Mutational analysis of a nanobody designed against a ribonuclease P protein

A phenylalanine on a β-strand marked one end of the binding site on the target, the ribonuclease P protein component from Winkia. Beside that strand ran a helix bearing basic, hydrophobic and acidic residues. No experiment contributed to this work: all structures and binding effects were predicted by computation.

The target sequence was: MVDPADFTTAIKGVRGATKQMVVHMSDQSDTSTLVGFIVPKKVFPHAVDRNLVKRRLRHLMASRLEQIEGRKVAIRVLPGIRGVSFHALEESLDLAIVKACKKVGQQ

The starting nanobody (VHH) sequence was: QLQLQESGPGLVKPSETLSLTCTVSGGSIINPNDLWGWIRQPPGKGLEWIGHISYRGIAKYNPSLENRVTISVDTSKNQFSLKLSSVTAADTAVYYCARYHTDEELNTLRKVRGQGTLVTVSS

This is the structural model for those sequences.
């Protein structure tokens, strides 16, 4: 379904970062919007923890795709995400998206 | 391939209820990896997420609209619907239905939208 090249396209784009995550965002505009989630084993060694953070990020992004309409986006978690509350995760995601969106306009 | 088509009245009177239906074709609405949603774009403004629903009927709404919005799903007709009550001119917009598809193997979320339908709120 989704081509691994879509992740490469997003990662080569602009980025917005917080201590918890990096949002990579392509310049590409399309009628579809795509978000991928990168949760490295070095950040979360146990699959249960990786699946939990994936589910939380997917949940949050399901109501935020309009802000990134037509973009290919990759969200990479960072060690600072460990142990944060859902509210703190939500705030971090929104900040990272805003930072990335501002940079799309500067290229 | 799966397609989404909005249908419903293009003109709604103030204070009445806006009602739209999205028909899903080329695939089934019964899919645990999908959420079925509504978005809108008022003239000259950006896209606004209204809400989405799973095929099981579990819905989530934009907090700014949640007191006026109901999204429903009818799996037997392969359709989902939007009702927005107490409309005003501010609710004039192009309304789109959308599919939010999760691919757990690739760890992605993809949104695809329909063509959209203009709804005008006017006397």
């Amino acid at each position: 379904m989704v081509d691994p090249a879509d992740f490469t396209t997003a990662i080569k784009g602009v980025r917005g970062a917080t201590k918890q995550m990096v949002v990579h965002m392509s310049d590409q505009s399309d009628t579809s919007t795509l978000v991928g989630f990168i949760v490295p084993k070095k950040v979360f060694p146990h699959a249960v923890d990786r699946n939990l953070v994936k589910r939380r990020l997917r949940h949050l992004m399901a109501s935020r795709l309009e802000q990134i309409e037509g973009r290919k986006v990759a969200i990479r978690v960072l060690p600072g995400i460990r142990g944060v509350s859902f509210h703190a995760l939500e705030e971090s995601l929104d900040l990272a998206i805003v930072k990335a969106c501002k940079k799309v306009g500067q290229q | 391939q799966l397609q989404l088509q909005e249908s419903g009245p293009g003109l709604v009177k103030p204070s009445e209820t806006l009602s739209l239906t999205c028909t899903v074709s080329g695939g089934s609405i019964i899919n645990p990896n999908d959420l079925w949603g509504w978005i809108r774009q008022p003239p000259g403004k950006g896209l606004e997420w209204i809400g989405h629903i799973s095929y099981r009927g579990i819905a989530k709404y934009n907090p700014s609209l949640e007191n006026r919005v109901t999204i429903s799903v009818d799996t037997s007709k392969n359709q989902f619907s939007l009702k927005l009550s107490s409309v005003t001119a501010a609710d004039t917009a192009v309304y789109y239905c959308a599919r939010y598809h999760t691919d757990e193997e690739l760890n992605t979320l993809r949104k695809v939208r329909g063509q959209g339908t203009l709804v005008t709120v006017s006397s």

Residues were numbered sequentially along each chain, without an antibody scheme. In the binder's CDR3 loop, Asn107, Leu109 and Lys111 paired backbone to backbone with target Phe37, Val35 and Thr33, respectively, while CDR2 and framework residues met the helix. Each step mutated the working design, meaning the best binder found up to that point.

The first step combined Lys60Gln with Leu109Tyr, and predicted binding was far weaker. In CDR2, Gln60 lost the lysine's hydrogen bond and packing with target His59. Binder Tyr109 kept the backbone bond to target Val35 but no longer touched Met61, suggesting that its ring fitted poorly between strand and helix.

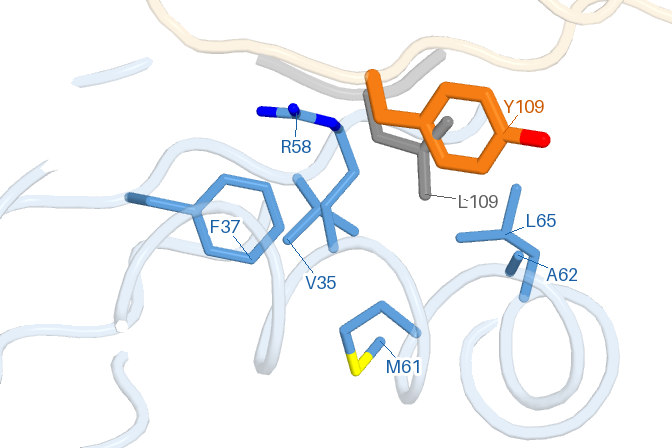
Leu109Tyr is shown with the old side chain gray, the new one orange, and target residues, including Val35, Met61 and Leu65, blue. Only one of the repeated predictions is pictured each time, with dashes for its possible hydrogen bonds; the text counts only contacts that most of the models share.

Tyr100Phe with Asn107Gln was also far inferior by the score. Binder Tyr100 had hydrogen-bonded to target Glu66, and Asn107 to the backbone of target Phe37. The variant could not be placed reliably on the target, so no new contacts were available to explain the result.

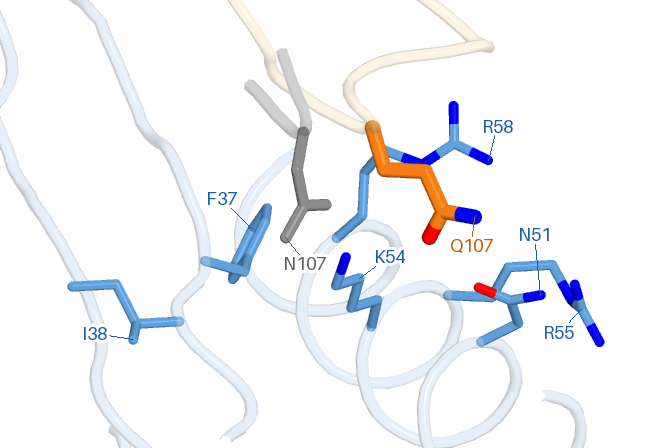
Asn107Gln is shown with target Phe37, Lys54 and Arg58.

Tyr100Ile with Lys111Tyr gave stronger predicted binding and became the working design. Binder Ile100 still packed against target Ala62 and Leu65 but lacked the hydrogen bond to Glu66. Binder Tyr111 traded salt bridges with target Glu66 and Glu69 for packing and a hydrogen bond with Glu69, while staying against Thr33 and Leu65. A hydroxyl-bearing ring plausibly suited this partly nonpolar, partly acidic patch, although the two mutations were not separated.

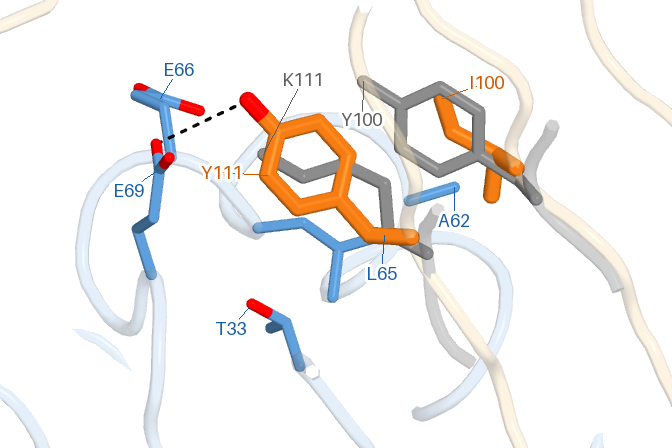
Lys111Tyr and Tyr100Ile are shown with target Thr33, Ala62, Leu65, Glu66 and Glu69.

With Lys60Tyr and Arg110Ser, predicted binding was stronger again, and both were carried forward. Binder Tyr60 lay against target His59 without the lysine's hydrogen bond. Binder Arg110 had packed against target Leu34, whereas serine only grazed Thr33, Leu34 and Leu65. These contacts did not readily explain the gain.

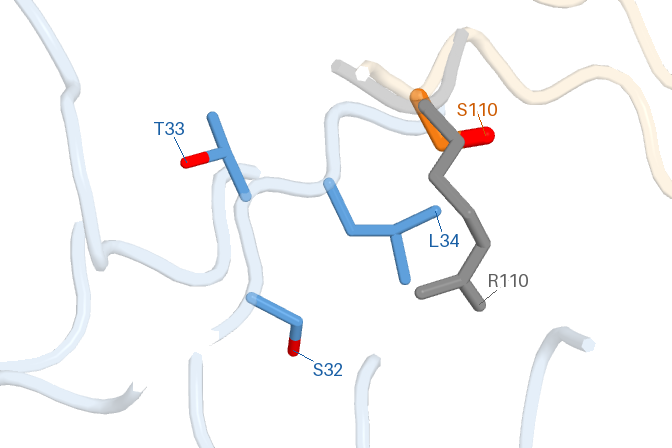
Arg110Ser is shown with target Ser32, Thr33 and Leu34.

The next step, Tyr60Ser with Leu109Tyr, was far inferior by the score and yielded no dependable model of the complex. Binder Tyr60 had covered target His59, and Leu109 had filled a hydrophobic pocket formed by target Val35, Phe37, Met61, Ala62 and Leu65. Tyrosine may have been too bulky for that pocket.

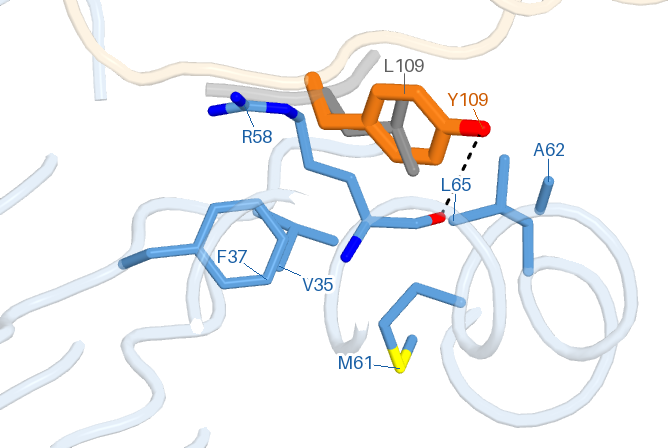
Leu109Tyr is shown among target Val35, Phe37, Met61, Ala62 and Leu65.

Asn107Ile with Tyr111Leu made predicted binding much weaker. Binder Ile107 touched only target Lys54, having lost the asparagine's hydrogen bonds to Phe37 and Arg58. Binder Leu111 regained a backbone bond to target Thr33, which the working design by then lacked, but lost Glu69. Both mutations removed polar groups that had bonded to the target, a likely cost.

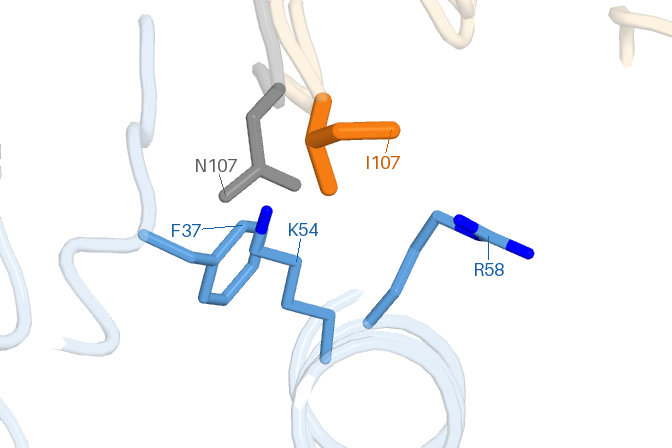
Asn107Ile is shown with target Phe37, Lys54 and Arg58.

Paired instead with His52Tyr, Tyr111Leu again gave a design far inferior by the score. In CDR2, His52 had rested against target Ala62 and Ser63, but the larger tyrosine only brushed Ala62. Binder Leu111 once more gained the backbone bond to target Thr33 and gave up Glu69.

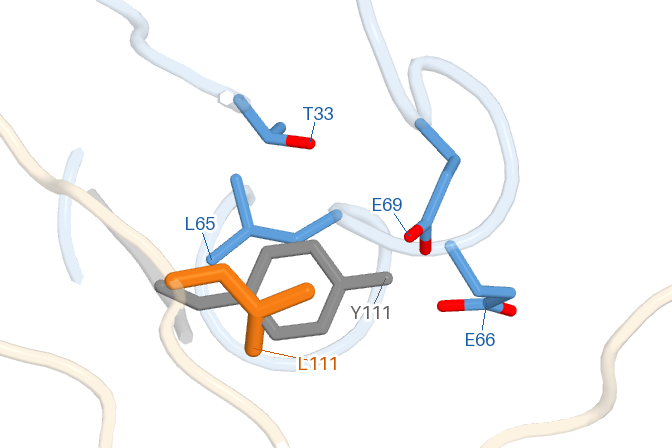
Tyr111Leu is shown with target Thr33, Leu65 and Glu69.

After Tyr60Asn and Tyr111His, predicted binding was weaker. Binder Asn60 lost target His59 and found no lasting partner. Binder His111 bonded to the backbone of target Thr33 and retained Leu65, but missed Glu69. Both replacements were perhaps too short to reach as the tyrosines had.

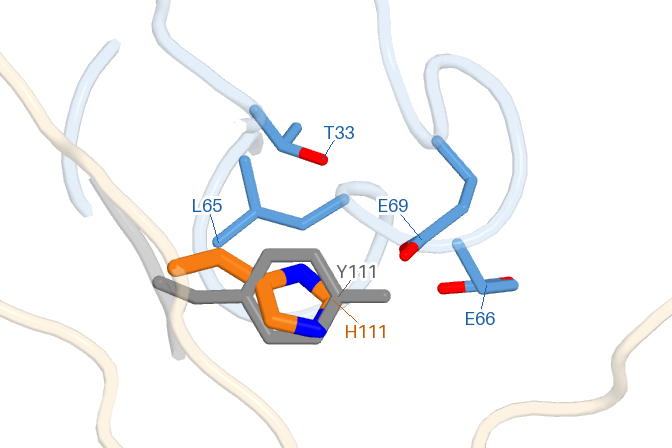
Tyr111His is shown with target Thr33, Leu65 and Glu69.

Leu109Thr with Tyr111Phe proved inferior by the score. Binder Thr109 kept the backbone bond to target Val35 but none of the leucine's packing, apparently leaving the pocket underfilled. Binder Phe111 preserved the ring's packing and bonded to the backbone of target Thr33, but had no hydroxyl to offer Glu69.

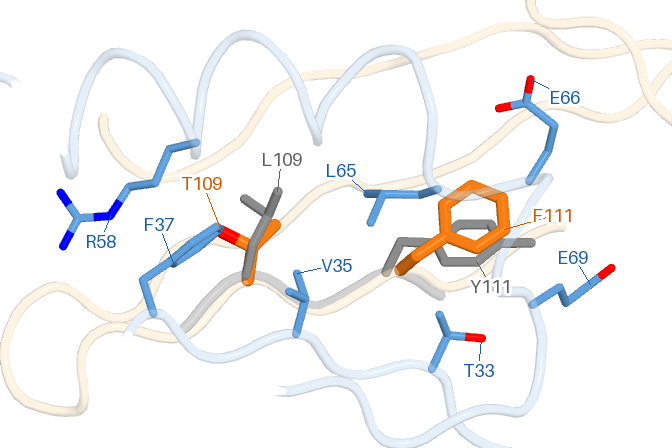
Leu109Thr and Tyr111Phe are shown with target Thr33, Val35, Leu65 and Glu69.

Leu35Phe in the binder's CDR1, together with Thr108Phe, led to weaker predicted binding. The former lost a marginal contact with target Ala62. The latter retained the threonine's contacts with target Val2, Leu34 and Gly36 but lost Phe7, so the added bulk brought no new partners.

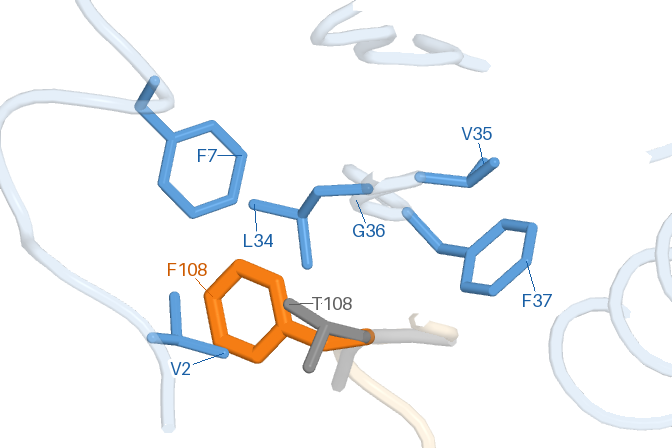
Thr108Phe is shown with target Val2, Phe7, Leu34 and Gly36.

Asn107Trp, made alone, weakened predicted binding. The indole lay against target Asn51, Lys54 and Arg58, and binder Glu104 gained a salt bridge to target Arg58, but the asparagine's hydrogen bonds to target Phe37 and Arg58 disappeared. The new contacts apparently could not replace this polar anchoring at the end of the strand.

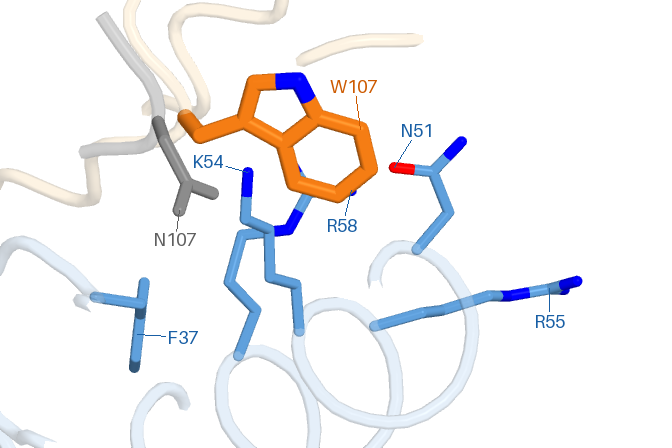
Asn107Trp is shown with target Phe37, Asn51, Lys54 and Arg58.

Tyr60Gln with Asn107Pro was far inferior by the score. Binder Gln60 exchanged packing against target His59 for a hydrogen bond, while Pro107 only skimmed target Phe37, Lys54 and Arg58. Proline lacks both a backbone NH and a side-chain amide, which probably explained the lost pairing.

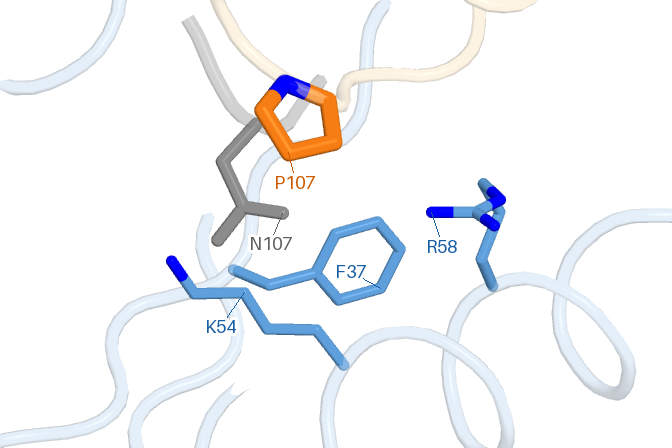
Asn107Pro is shown with target Phe37, Lys54 and Arg58.

When Leu109Phe accompanied Tyr111Phe, predicted binding was far weaker. The mutations put a ring in place of the pocket-filling leucine and removed the hydroxyl that had faced target Glu69. Crowding was a possible cause, but the modelled complex was too uncertain to show it.

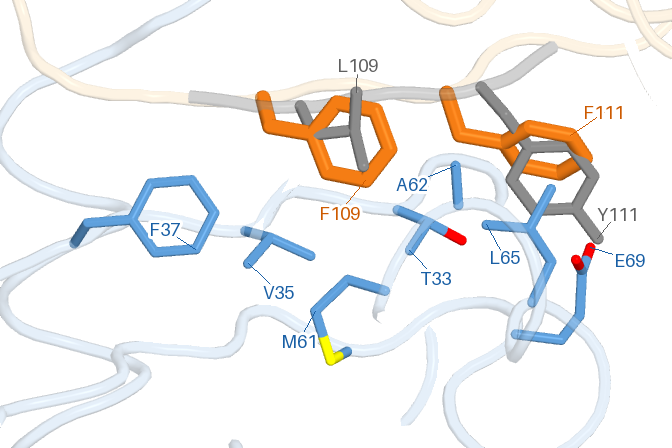
Leu109Phe and Tyr111Phe are shown with target Val35, Met61, Leu65 and Glu69.

Ile100Thr with Asn107Tyr likewise gave much weaker predicted binding. Binder Thr100 maintained contact with target Ala62 and Leu65. Binder Tyr107, much like tryptophan, leaned on target Lys54 and Arg58 but lost Phe37, and neighbouring Leu109 stopped packing against target Val35, suggesting a loosened strand pairing.

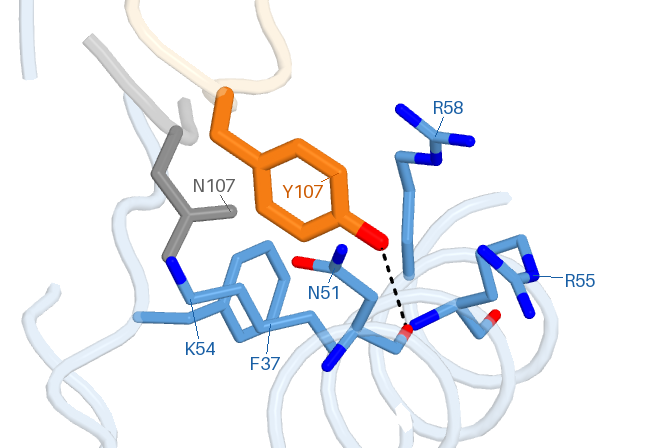
Asn107Tyr is shown with target Phe37, Lys54 and Arg58.

The single reversion Ile100Tyr was superior by the score and entered the working design. Isoleucine had touched target Ala62 and Leu65, whereas tyrosine touched only Leu65 and did not recover its original bond to Glu66. Binder Ser110 gained packing with target Leu34, but other helix contacts lapsed, leaving the gain without a clear structural cause.

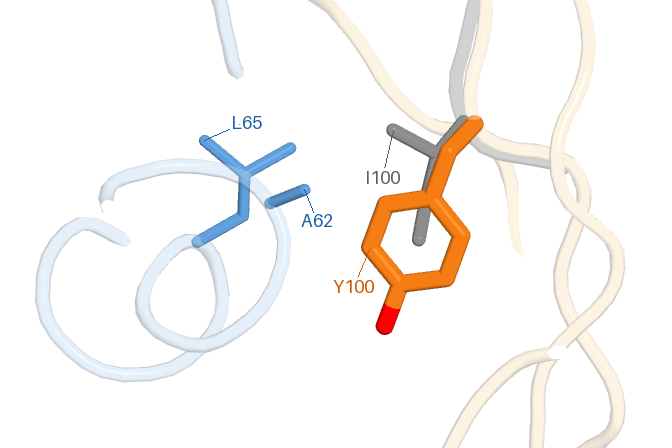
Ile100Tyr is shown with target Ala62 and Leu65.

Ile30Thr with Tyr60His left predicted binding essentially unchanged, and neither was kept. Position 30 in CDR1 had no persistent target contact before or after. Binder His60 packed against target His59 as tyrosine had, suggesting that either ring could serve.

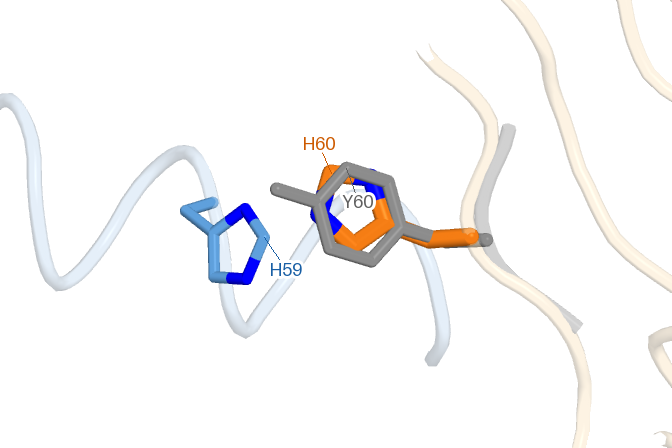
Tyr60His is shown with target His59.

Leu106Phe with Leu109Gln was far inferior by the score. Binder Phe106 kept the contact with target Val2. Binder Gln109 held its backbone bond to target Val35 but left Met61, Ala62 and Leu65 for Phe37 and Arg58, bonding to the latter's backbone. Its polar amide seemed a poor match for the hydrophobic pocket.

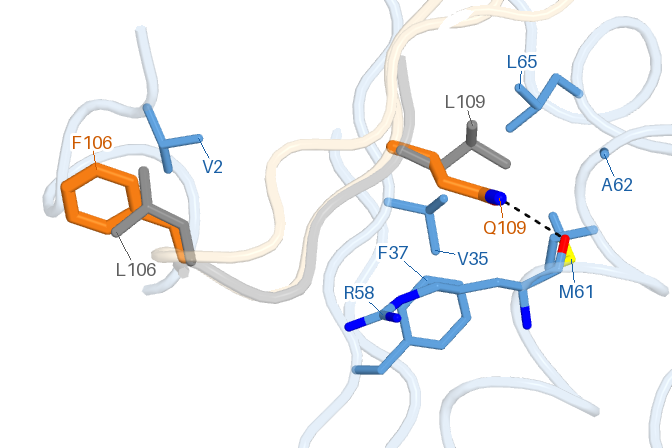
Leu109Gln and Leu106Phe are shown with target Val2, Phe37, Arg58 and Met61.

Ser110Arg with Tyr111Arg produced weaker predicted binding. Binder Arg110 kept target Leu34 and added a salt bridge to Asp6 and a hydrogen bond to Ser32. Binder Arg111 formed salt bridges with target Glu66 and Glu69 but lost the ring's packing against Thr33 and Glu69. These charge pairs, probably exposed to water, may have been worth less than that packing.

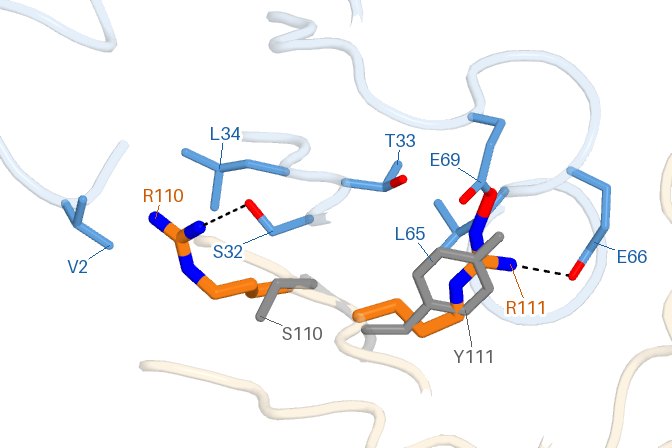
Tyr111Arg and Ser110Arg are shown with target Ser32, Leu34, Glu66 and Glu69.

Ser110Arg with Tyr111Lys, which restored both starting residues, was inferior by the score. Binder Arg110 simply packed against target Leu34, as serine had. Binder Lys111 recovered its backbone bond to target Thr33 and its salt bridges to Glu66 and Glu69, but lost packing against Glu69. Complementary charge again appeared insufficient.

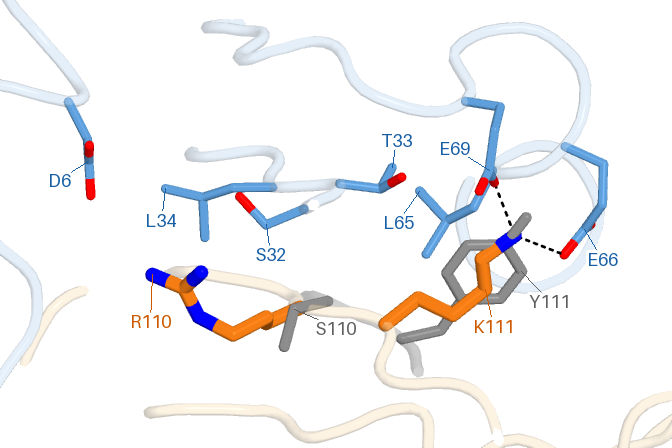
Tyr111Lys and Ser110Arg are shown with target Thr33, Leu34, Glu66 and Glu69.

The best design overall was therefore the one obtained after Ile100Tyr, which differed from the start by Lys60Tyr, Arg110Ser and Lys111Tyr. Its predicted binding was far stronger than that of the starting nanobody, and its interface was modelled with confidence.

Its sequence was: QLQLQESGPGLVKPSETLSLTCTVSGGSIINPNDLWGWIRQPPGKGLEWIGHISYRGIAYYNPSLENRVTISVDTSKNQFSLKLSSVTAADTAVYYCARYHTDEELNTLSYVRGQGTLVTVSS

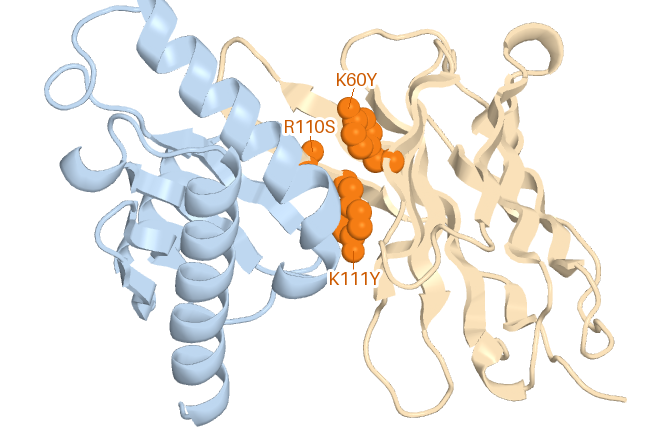
The final complex is shown with the target pale blue, the binder pale orange, and side chains that differ from the start as orange spheres.

Taken together, the predictions favored a CDR3 that paired with the target strand while packing against the adjacent helix. They favored asparagine at binder position 107, hydrogen-bonded to target Phe37, and leucine at 109, seated among target Val35, Met61, Ala62 and Leu65. Tyrosine was preferred at binder position 111, where it could both pack and bond to target Glu69, and over isoleucine at 100, beside target Leu65. The best designs also carried a tyrosine or histidine ring at binder position 60, against target His59, and a small serine at 110.

The predictions disfavored replacing binder Asn107, placing aromatic or polar side chains at 109, and exchanging Ser110 and Tyr111 for basic residues to gain salt bridges. Only positions 100 and 107 were tested by single mutations, so the other preferences remained inferences from paired changes.